The starting design was a 114-residue nanobody directed at a STAS/SEC14 domain-containing protein from Hymenobacter. Residues are numbered sequentially along each chain, not by an antibody convention.

Target sequence: MPASPAESLAITYEAEEEVLVGRWRRNHSDPDLPEVFELLVEAALKAGHCRFWLLDLRERTWHPPTFQKWFDNLLSQQVVQVLGRPVFLACVATEQNRADIESIATQVRLRQQAQEEFYPYFFNNEGAARDWLLYHRQQEKA

Starting nanobody: QVQLVESGGGLVQAEGSLRLSCLVSGDSFSGGFLGWYRQAPGKQREFVARIYGDDSKSYADSVRGRFTISKDNSKKTLYLQMGSLQPEDTAVYYCRLLSGDIYWGQGTQVTVSS

All structures were computed, and the effect of each mutation was inferred from prediction rather than measured.

The nanobody sat on a largely helical surface of the target. In CDR1, Phe33 lay against target Glu38, Val41, Gln78 and Val82. The backbones of binder Gly32 and Gly53 hydrogen-bonded to target Gln78. In CDR2, Tyr52 covered target Pro34, Glu35 and Glu38, and Arg50 formed salt bridges with both glutamates.

In CDR3, Arg96 paired with target Glu38 and Glu42, Leu98 and Ile102 flanked target Leu45, and the Gly100 backbone hydrogen-bonded to target His49 and Val82. This design was the first baseline, the best design so far, on which each step was built.

## Step 1: Asp101→Met

The Asp101→Met substitution was predicted to reduce affinity sharply. Asp101, in CDR3, had only grazed target Leu45 and His49, yet the methionine variant could not be placed reliably on the target. Such light contacts did not explain the loss; the aspartate may have supported the loop's shape.

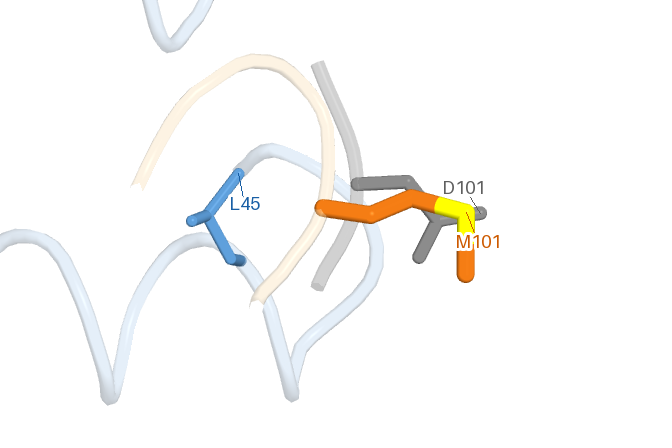
Asp101→Met near target Leu45, with the old side chain gray, the new one orange and target residues blue. Here and below, any dashes link polar atoms that lie close in one sampled model; a bond that most other predictions lack is treated as absent in the text.

## Step 2: Gly31→Leu

The Gly31→Leu variant was compared with the baseline, and its predicted binding was judged equivalent. Gly31, in CDR1, had brushed target Gln78, Gln81 and Val82. Leucine rested against both glutamines and made a backbone hydrogen bond to Gln78. The added contact brought no clear benefit, and the mutation was not kept.

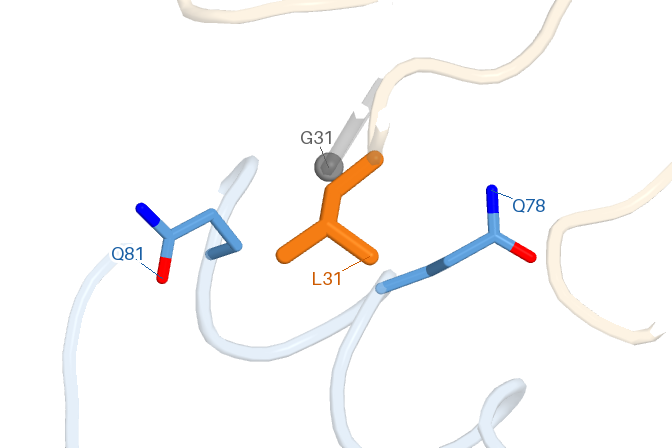
Gly31→Leu beside target Gln78 and Gln81.

## Step 3: Lys57→Arg

The computed outcome of Lys57→Arg for engagement of the target was essentially no change. Neither side chain at this CDR2 position made lasting contact with the target, and the positive charge was preserved. Lys57 stayed.

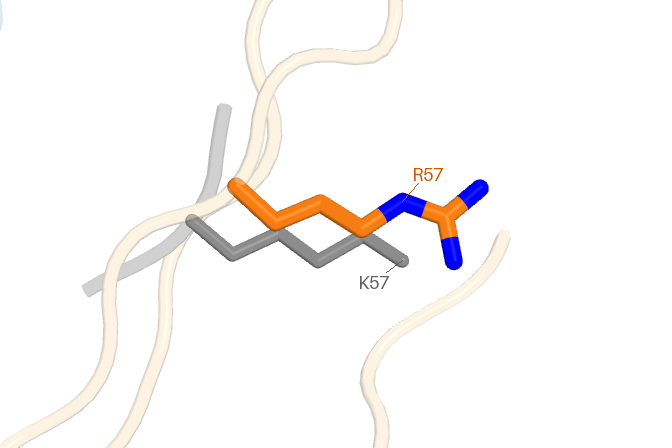
Lys57→Arg, with no target residue close enough to be drawn.

## Step 4: Phe33→His

For Phe33→His, predicted affinity was far lower than the baseline's. Phe33 had sat centrally, against target Val41, Val82, Glu38 and Gln78, whereas histidine gave no dependable binding arrangement. Its smaller, more polar ring was probably a poor partner for the valines.

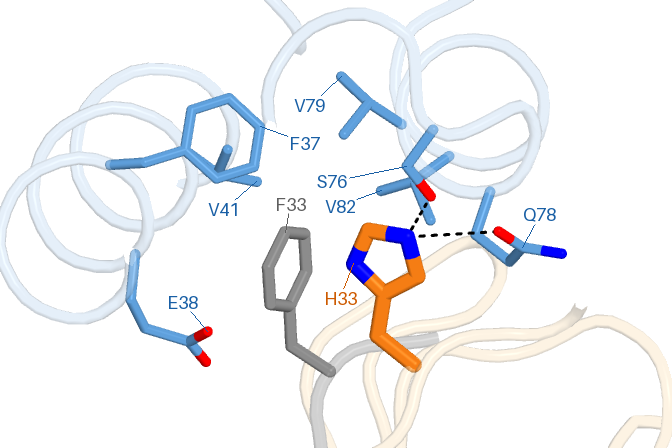
Phe33→His among target Phe37, Glu38, Val41, Gln78, Val79 and Val82.

## Step 5: Gly53→Val

Following Gly53→Val, the modelled complex was about equally stable. The CDR2 glycine had made a backbone hydrogen bond to target Gln78, while valine instead leaned on target Leu74 and Gln78. The new packing may simply have offset the lost bond. Gly53 was retained.

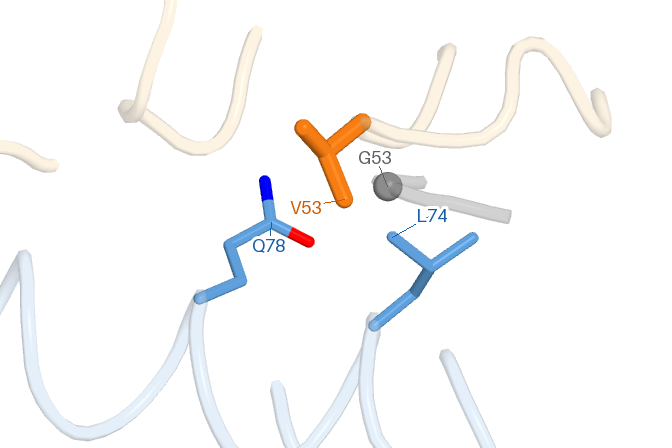
Gly53→Val next to target Leu74 and Gln78.

## Step 6: Leu98→Ile

With Leu98→Ile, the complex was expected to form much less readily. Leu98 had nestled against target Glu42 and Leu45, but its isomer left the nanobody's position uncertain. Isoleucine is similarly hydrophobic but branches next to the backbone, suggesting that shape mattered at this CDR3 site.

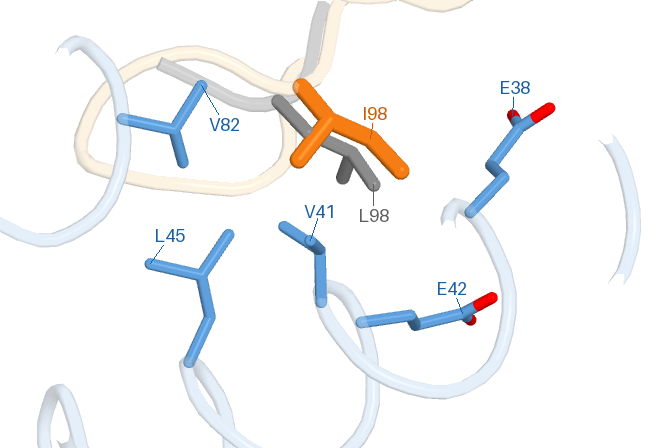
Leu98→Ile facing target Glu38, Val41, Glu42, Leu45 and Val82.

## Step 7: Gly31→Leu/Tyr52→Leu

The Gly31→Leu/Tyr52→Leu pair was predicted to enhance affinity, and it became the baseline. Where glycine had made only glancing contact, Leu31 met target Leu74 and Gln81 and hydrogen-bonded through its backbone to Gln78. Leu52 kept the tyrosine's contact with target Pro34 but traded Glu35 and Glu38 for Leu75, a natural partner for an aliphatic side chain.

Since Gly31→Leu alone had been neutral, the gain seemed to require Leu52. Whether Leu52 would have sufficed by itself was not tested.

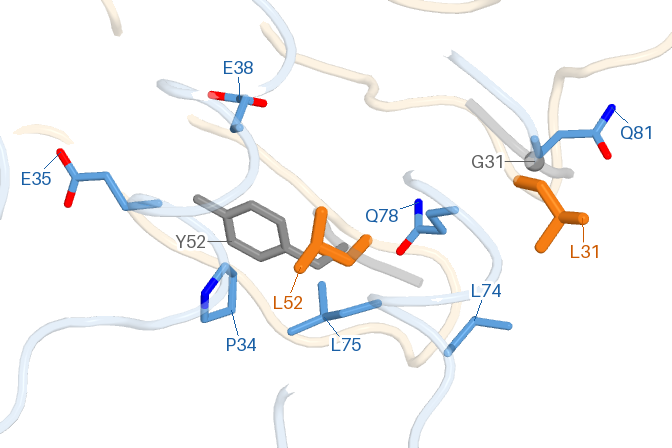
Gly31→Leu/Tyr52→Leu with target Pro34, Glu35, Glu38, Leu74, Leu75, Gln78 and Gln81.

## Step 8: Leu98→Trp

Set against the new baseline, the Leu98→Trp variant was judged far worse in predicted binding. Leucine's fit against target Glu42 and Leu45 gave way to a complex with no well-defined arrangement. The rigid indole was probably too bulky to lie against this helix.

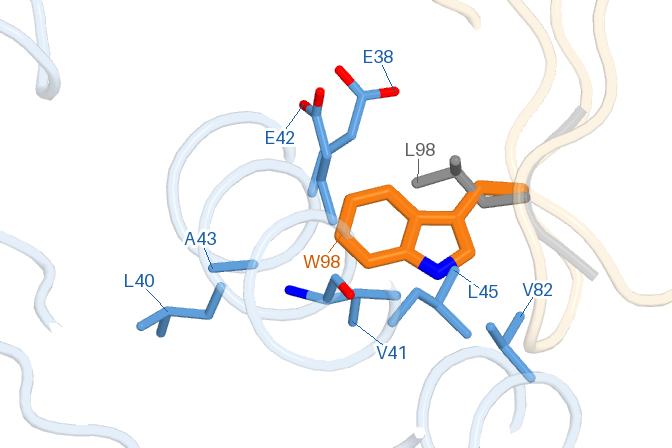
Leu98→Trp laid onto the earlier design's pose, near target Glu38, Val41, Glu42, Leu45 and Val82.

## Step 9: Leu98→Met

The computed outcome of Leu98→Met was an improvement, and it was carried forward. Methionine kept leucine's contacts with target Glu42 and Leu45 and also reached Val41 and Val82. A flexible, unbranched chain could plausibly settle where isoleucine and tryptophan could not.

Elsewhere, binder Leu52 gained contact with target Phe37, and Asp54 with target Leu75. Binder Gly100 lost its hydrogen bond to target Val82, and Ile102 left target Lys46.

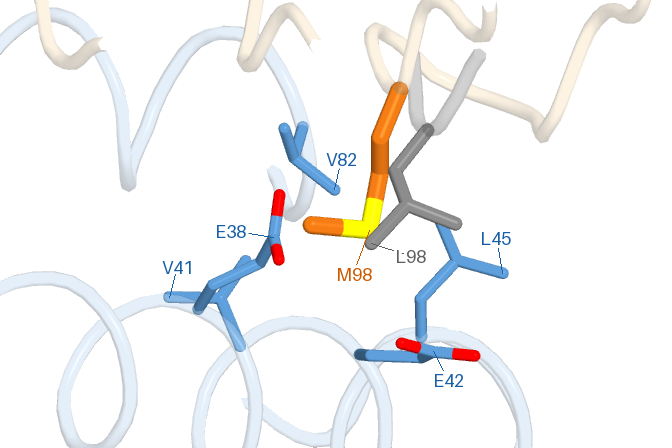
Leu98→Met against target Glu38, Val41, Glu42, Leu45 and Val82.

## Step 10: Leu31→Asn

For Leu31→Asn, predicted affinity was lower than the baseline's. Leu31 had been lying along target Gln77, Gln78 and Gln81. Asparagine preserved the backbone hydrogen bond to Gln78 but packed only against Gln81. Binder Leu52 also lost target Phe37, and Met98 shifted from target Val82 to Glu38. Leucine's nonpolar surface apparently suited this edge better than an amide did.

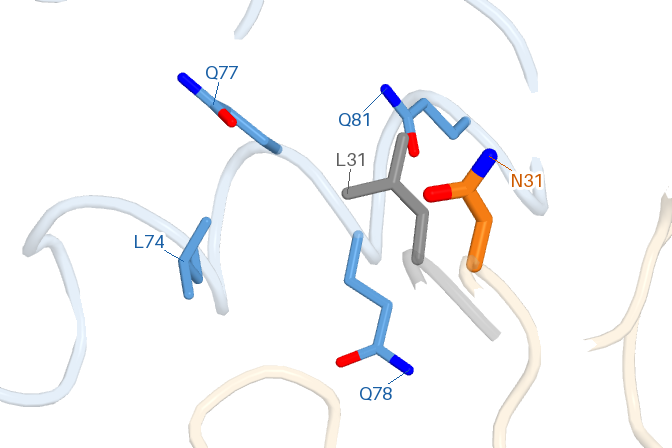
Leu31→Asn beside target Leu74, Gln77, Gln78 and Gln81.

## Step 11: Ser58→Asn

Following Ser58→Asn, the modelled complex was far less stable. At this CDR2 position, both residues hydrogen-bonded to target Asp32 and touched Pro34, so local contacts did not account for the drop. Further away, binder Leu52, Asp54 and Met98 lost target Phe37, Leu75 and Val82, respectively, though Met98 and Ile102 found other contacts. The larger side chain may have nudged the nanobody out of position.

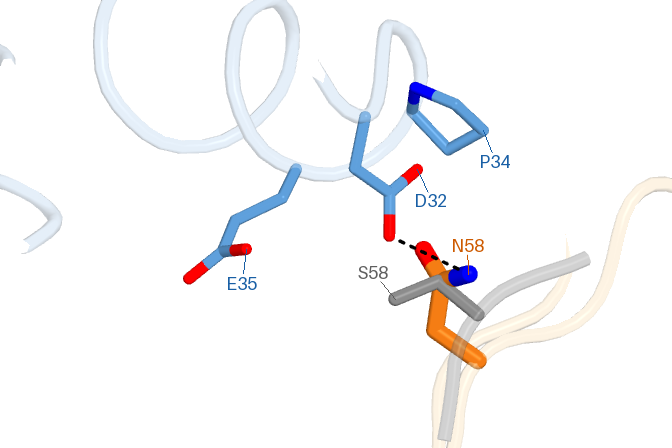
Ser58→Asn near target Asp32, Pro34 and Glu35.

## Step 12: Asp54→Tyr/Ser58→Arg

With Asp54→Tyr/Ser58→Arg, the complex was expected to form less readily. Asp54 had formed a salt bridge with target Lys69 and touched Leu75, whereas tyrosine lay against target Asp72 and Leu74. Arg58 exchanged serine's contacts with target Asp32 and Pro34 for a salt bridge with Glu35.

Binder Arg50 meanwhile lost its packing against target Pro34 and Glu35, and Phe33 lost target Phe37. The new charge pair apparently did not cover these losses, but neither mutation could be blamed individually.

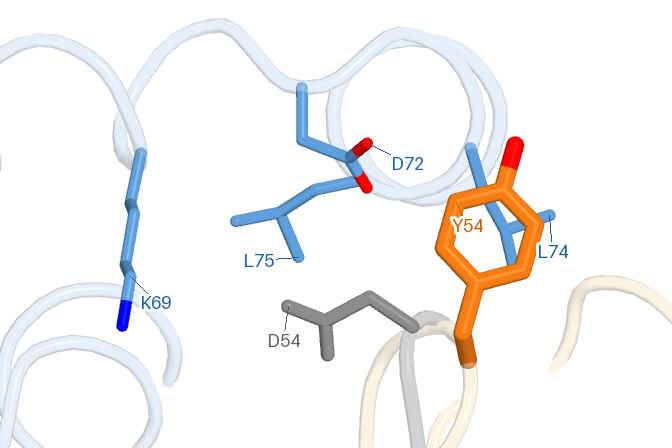
Asp54→Tyr with target Lys69, Asp72, Leu74 and Leu75.

## Step 13: Phe33→Tyr/Gly53→Tyr

The Phe33→Tyr/Gly53→Tyr pair was predicted to reduce affinity. Tyr33 kept most of phenylalanine's neighbors but lost target Phe37 and Val79. Tyr53 gave up the backbone hydrogen bond to target Gln78 and spread over Pro34, Asp72, Leu74 and Leu75, while binder Leu52 lost target Phe37 and Leu75.

Binder Arg50 and Gly100 regained polar contacts, but these did not compensate. The hydroxyl at 33 may have suited its nonpolar surroundings poorly, or Tyr53 may have displaced Leu52; the two effects were not separated.

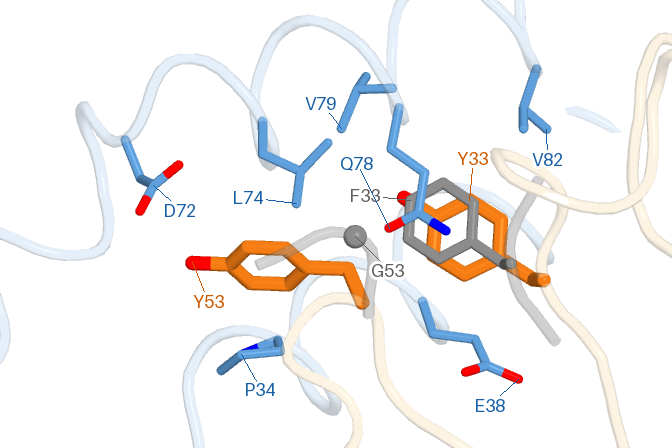
Phe33→Tyr/Gly53→Tyr with target Pro34, Glu38, Asp72, Leu74, Gln78, Val79 and Val82.

## Step 14: Ser28→Pro/Ser56→Arg

The Ser28→Pro/Ser56→Arg variant was judged far worse than the baseline in predicted binding. Ser28 in CDR1 had only skimmed target Gln81, and Ser56 in CDR2 only target Pro34, yet no convincing complex emerged. Proline could have distorted its loop, or arginine could have crowded the interface, but the contacts left the cause open.

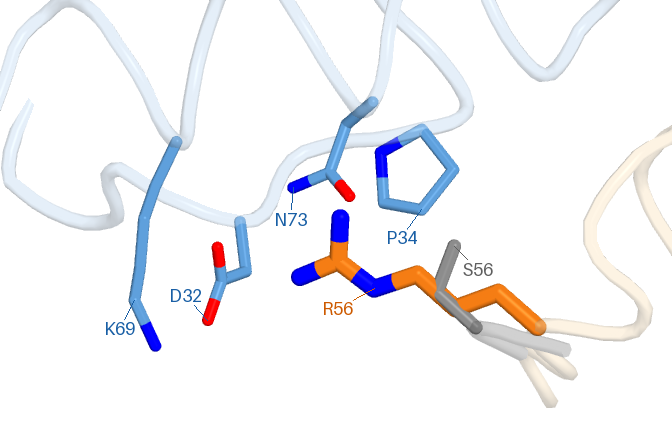
Ser56→Arg near target Asp32, Pro34, Lys69 and Asn73.

## Step 15: Gly100→Arg

The computed outcome of Gly100→Arg was an improvement, and it was adopted. Arg100 kept glycine's backbone hydrogen bond to target His49 and added one to the backbone of target Val82. That residue lies near the end of a helix, where free carbonyls can accept hydrogen bonds from arginine. This anchor probably outweighed the contacts lost between binder Phe33 and target Val79, and between binder Met98 and target Val82.

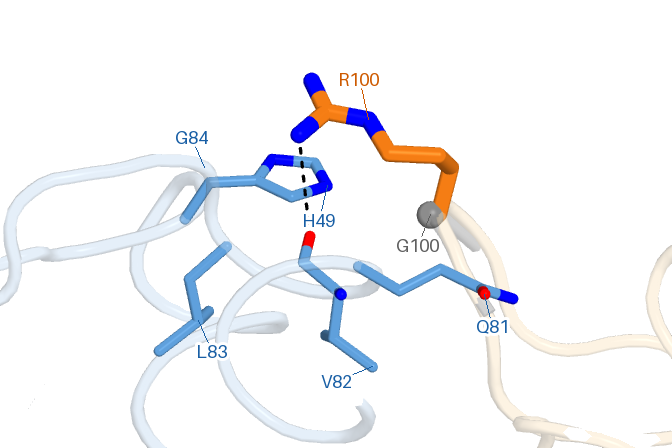
Gly100→Arg with target His49, Gln81, Val82, Leu83 and Gly84.

## The resulting design

The best design carried Gly31→Leu/Tyr52→Leu/Leu98→Met/Gly100→Arg. Its predicted binding was far better than the starting nanobody's, and its interface was modelled with confidence.

Final nanobody: QVQLVESGGGLVQAEGSLRLSCLVSGDSFSLGFLGWYRQAPGKQREFVARILGDDSKSYADSVRGRFTISKDNSKKTLYLQMGSLQPEDTAVYYCRLMSRDIYWGQGTQVTVSS

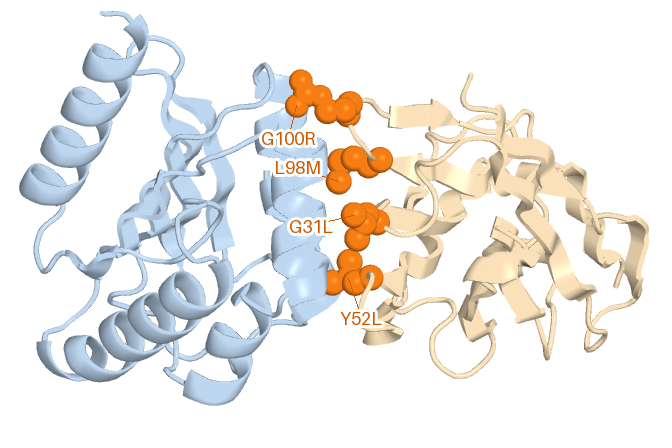
The whole final complex, with the target pale blue, the binder pale orange and side chains that differ from the start as orange spheres.

## What the target wants from a binder

The predictions favored a well-fitted hydrophobic center. This meant phenylalanine at binder position 33, against target Phe37, Val41 and Val82, and flexible methionine at 98, against target Val41, Glu42 and Leu45. Leucines at 31 and 52 were favored as a pair, the first along the target's glutamines and the second against its Pro34 and Leu75.

Polar anchors surrounded that center. Binder Arg50 and Arg96, never varied, paired with the acidic patch at target Glu38 and Glu42. The backbones of binder residues 31, 32 and 53 held target Gln78, and arginine was preferred at 100, linking target His49 and the Val82 backbone.

The predictions disfavored histidine at binder position 33, isoleucine or tryptophan at 98, asparagine at 31 or 58, and methionine in place of Asp101. Paired enlargements at 54 and 58, 33 and 53, or 28 and 56 also fared poorly. Extra contact alone did not ensure a predicted gain, and even lightly touching positions could be costly to change.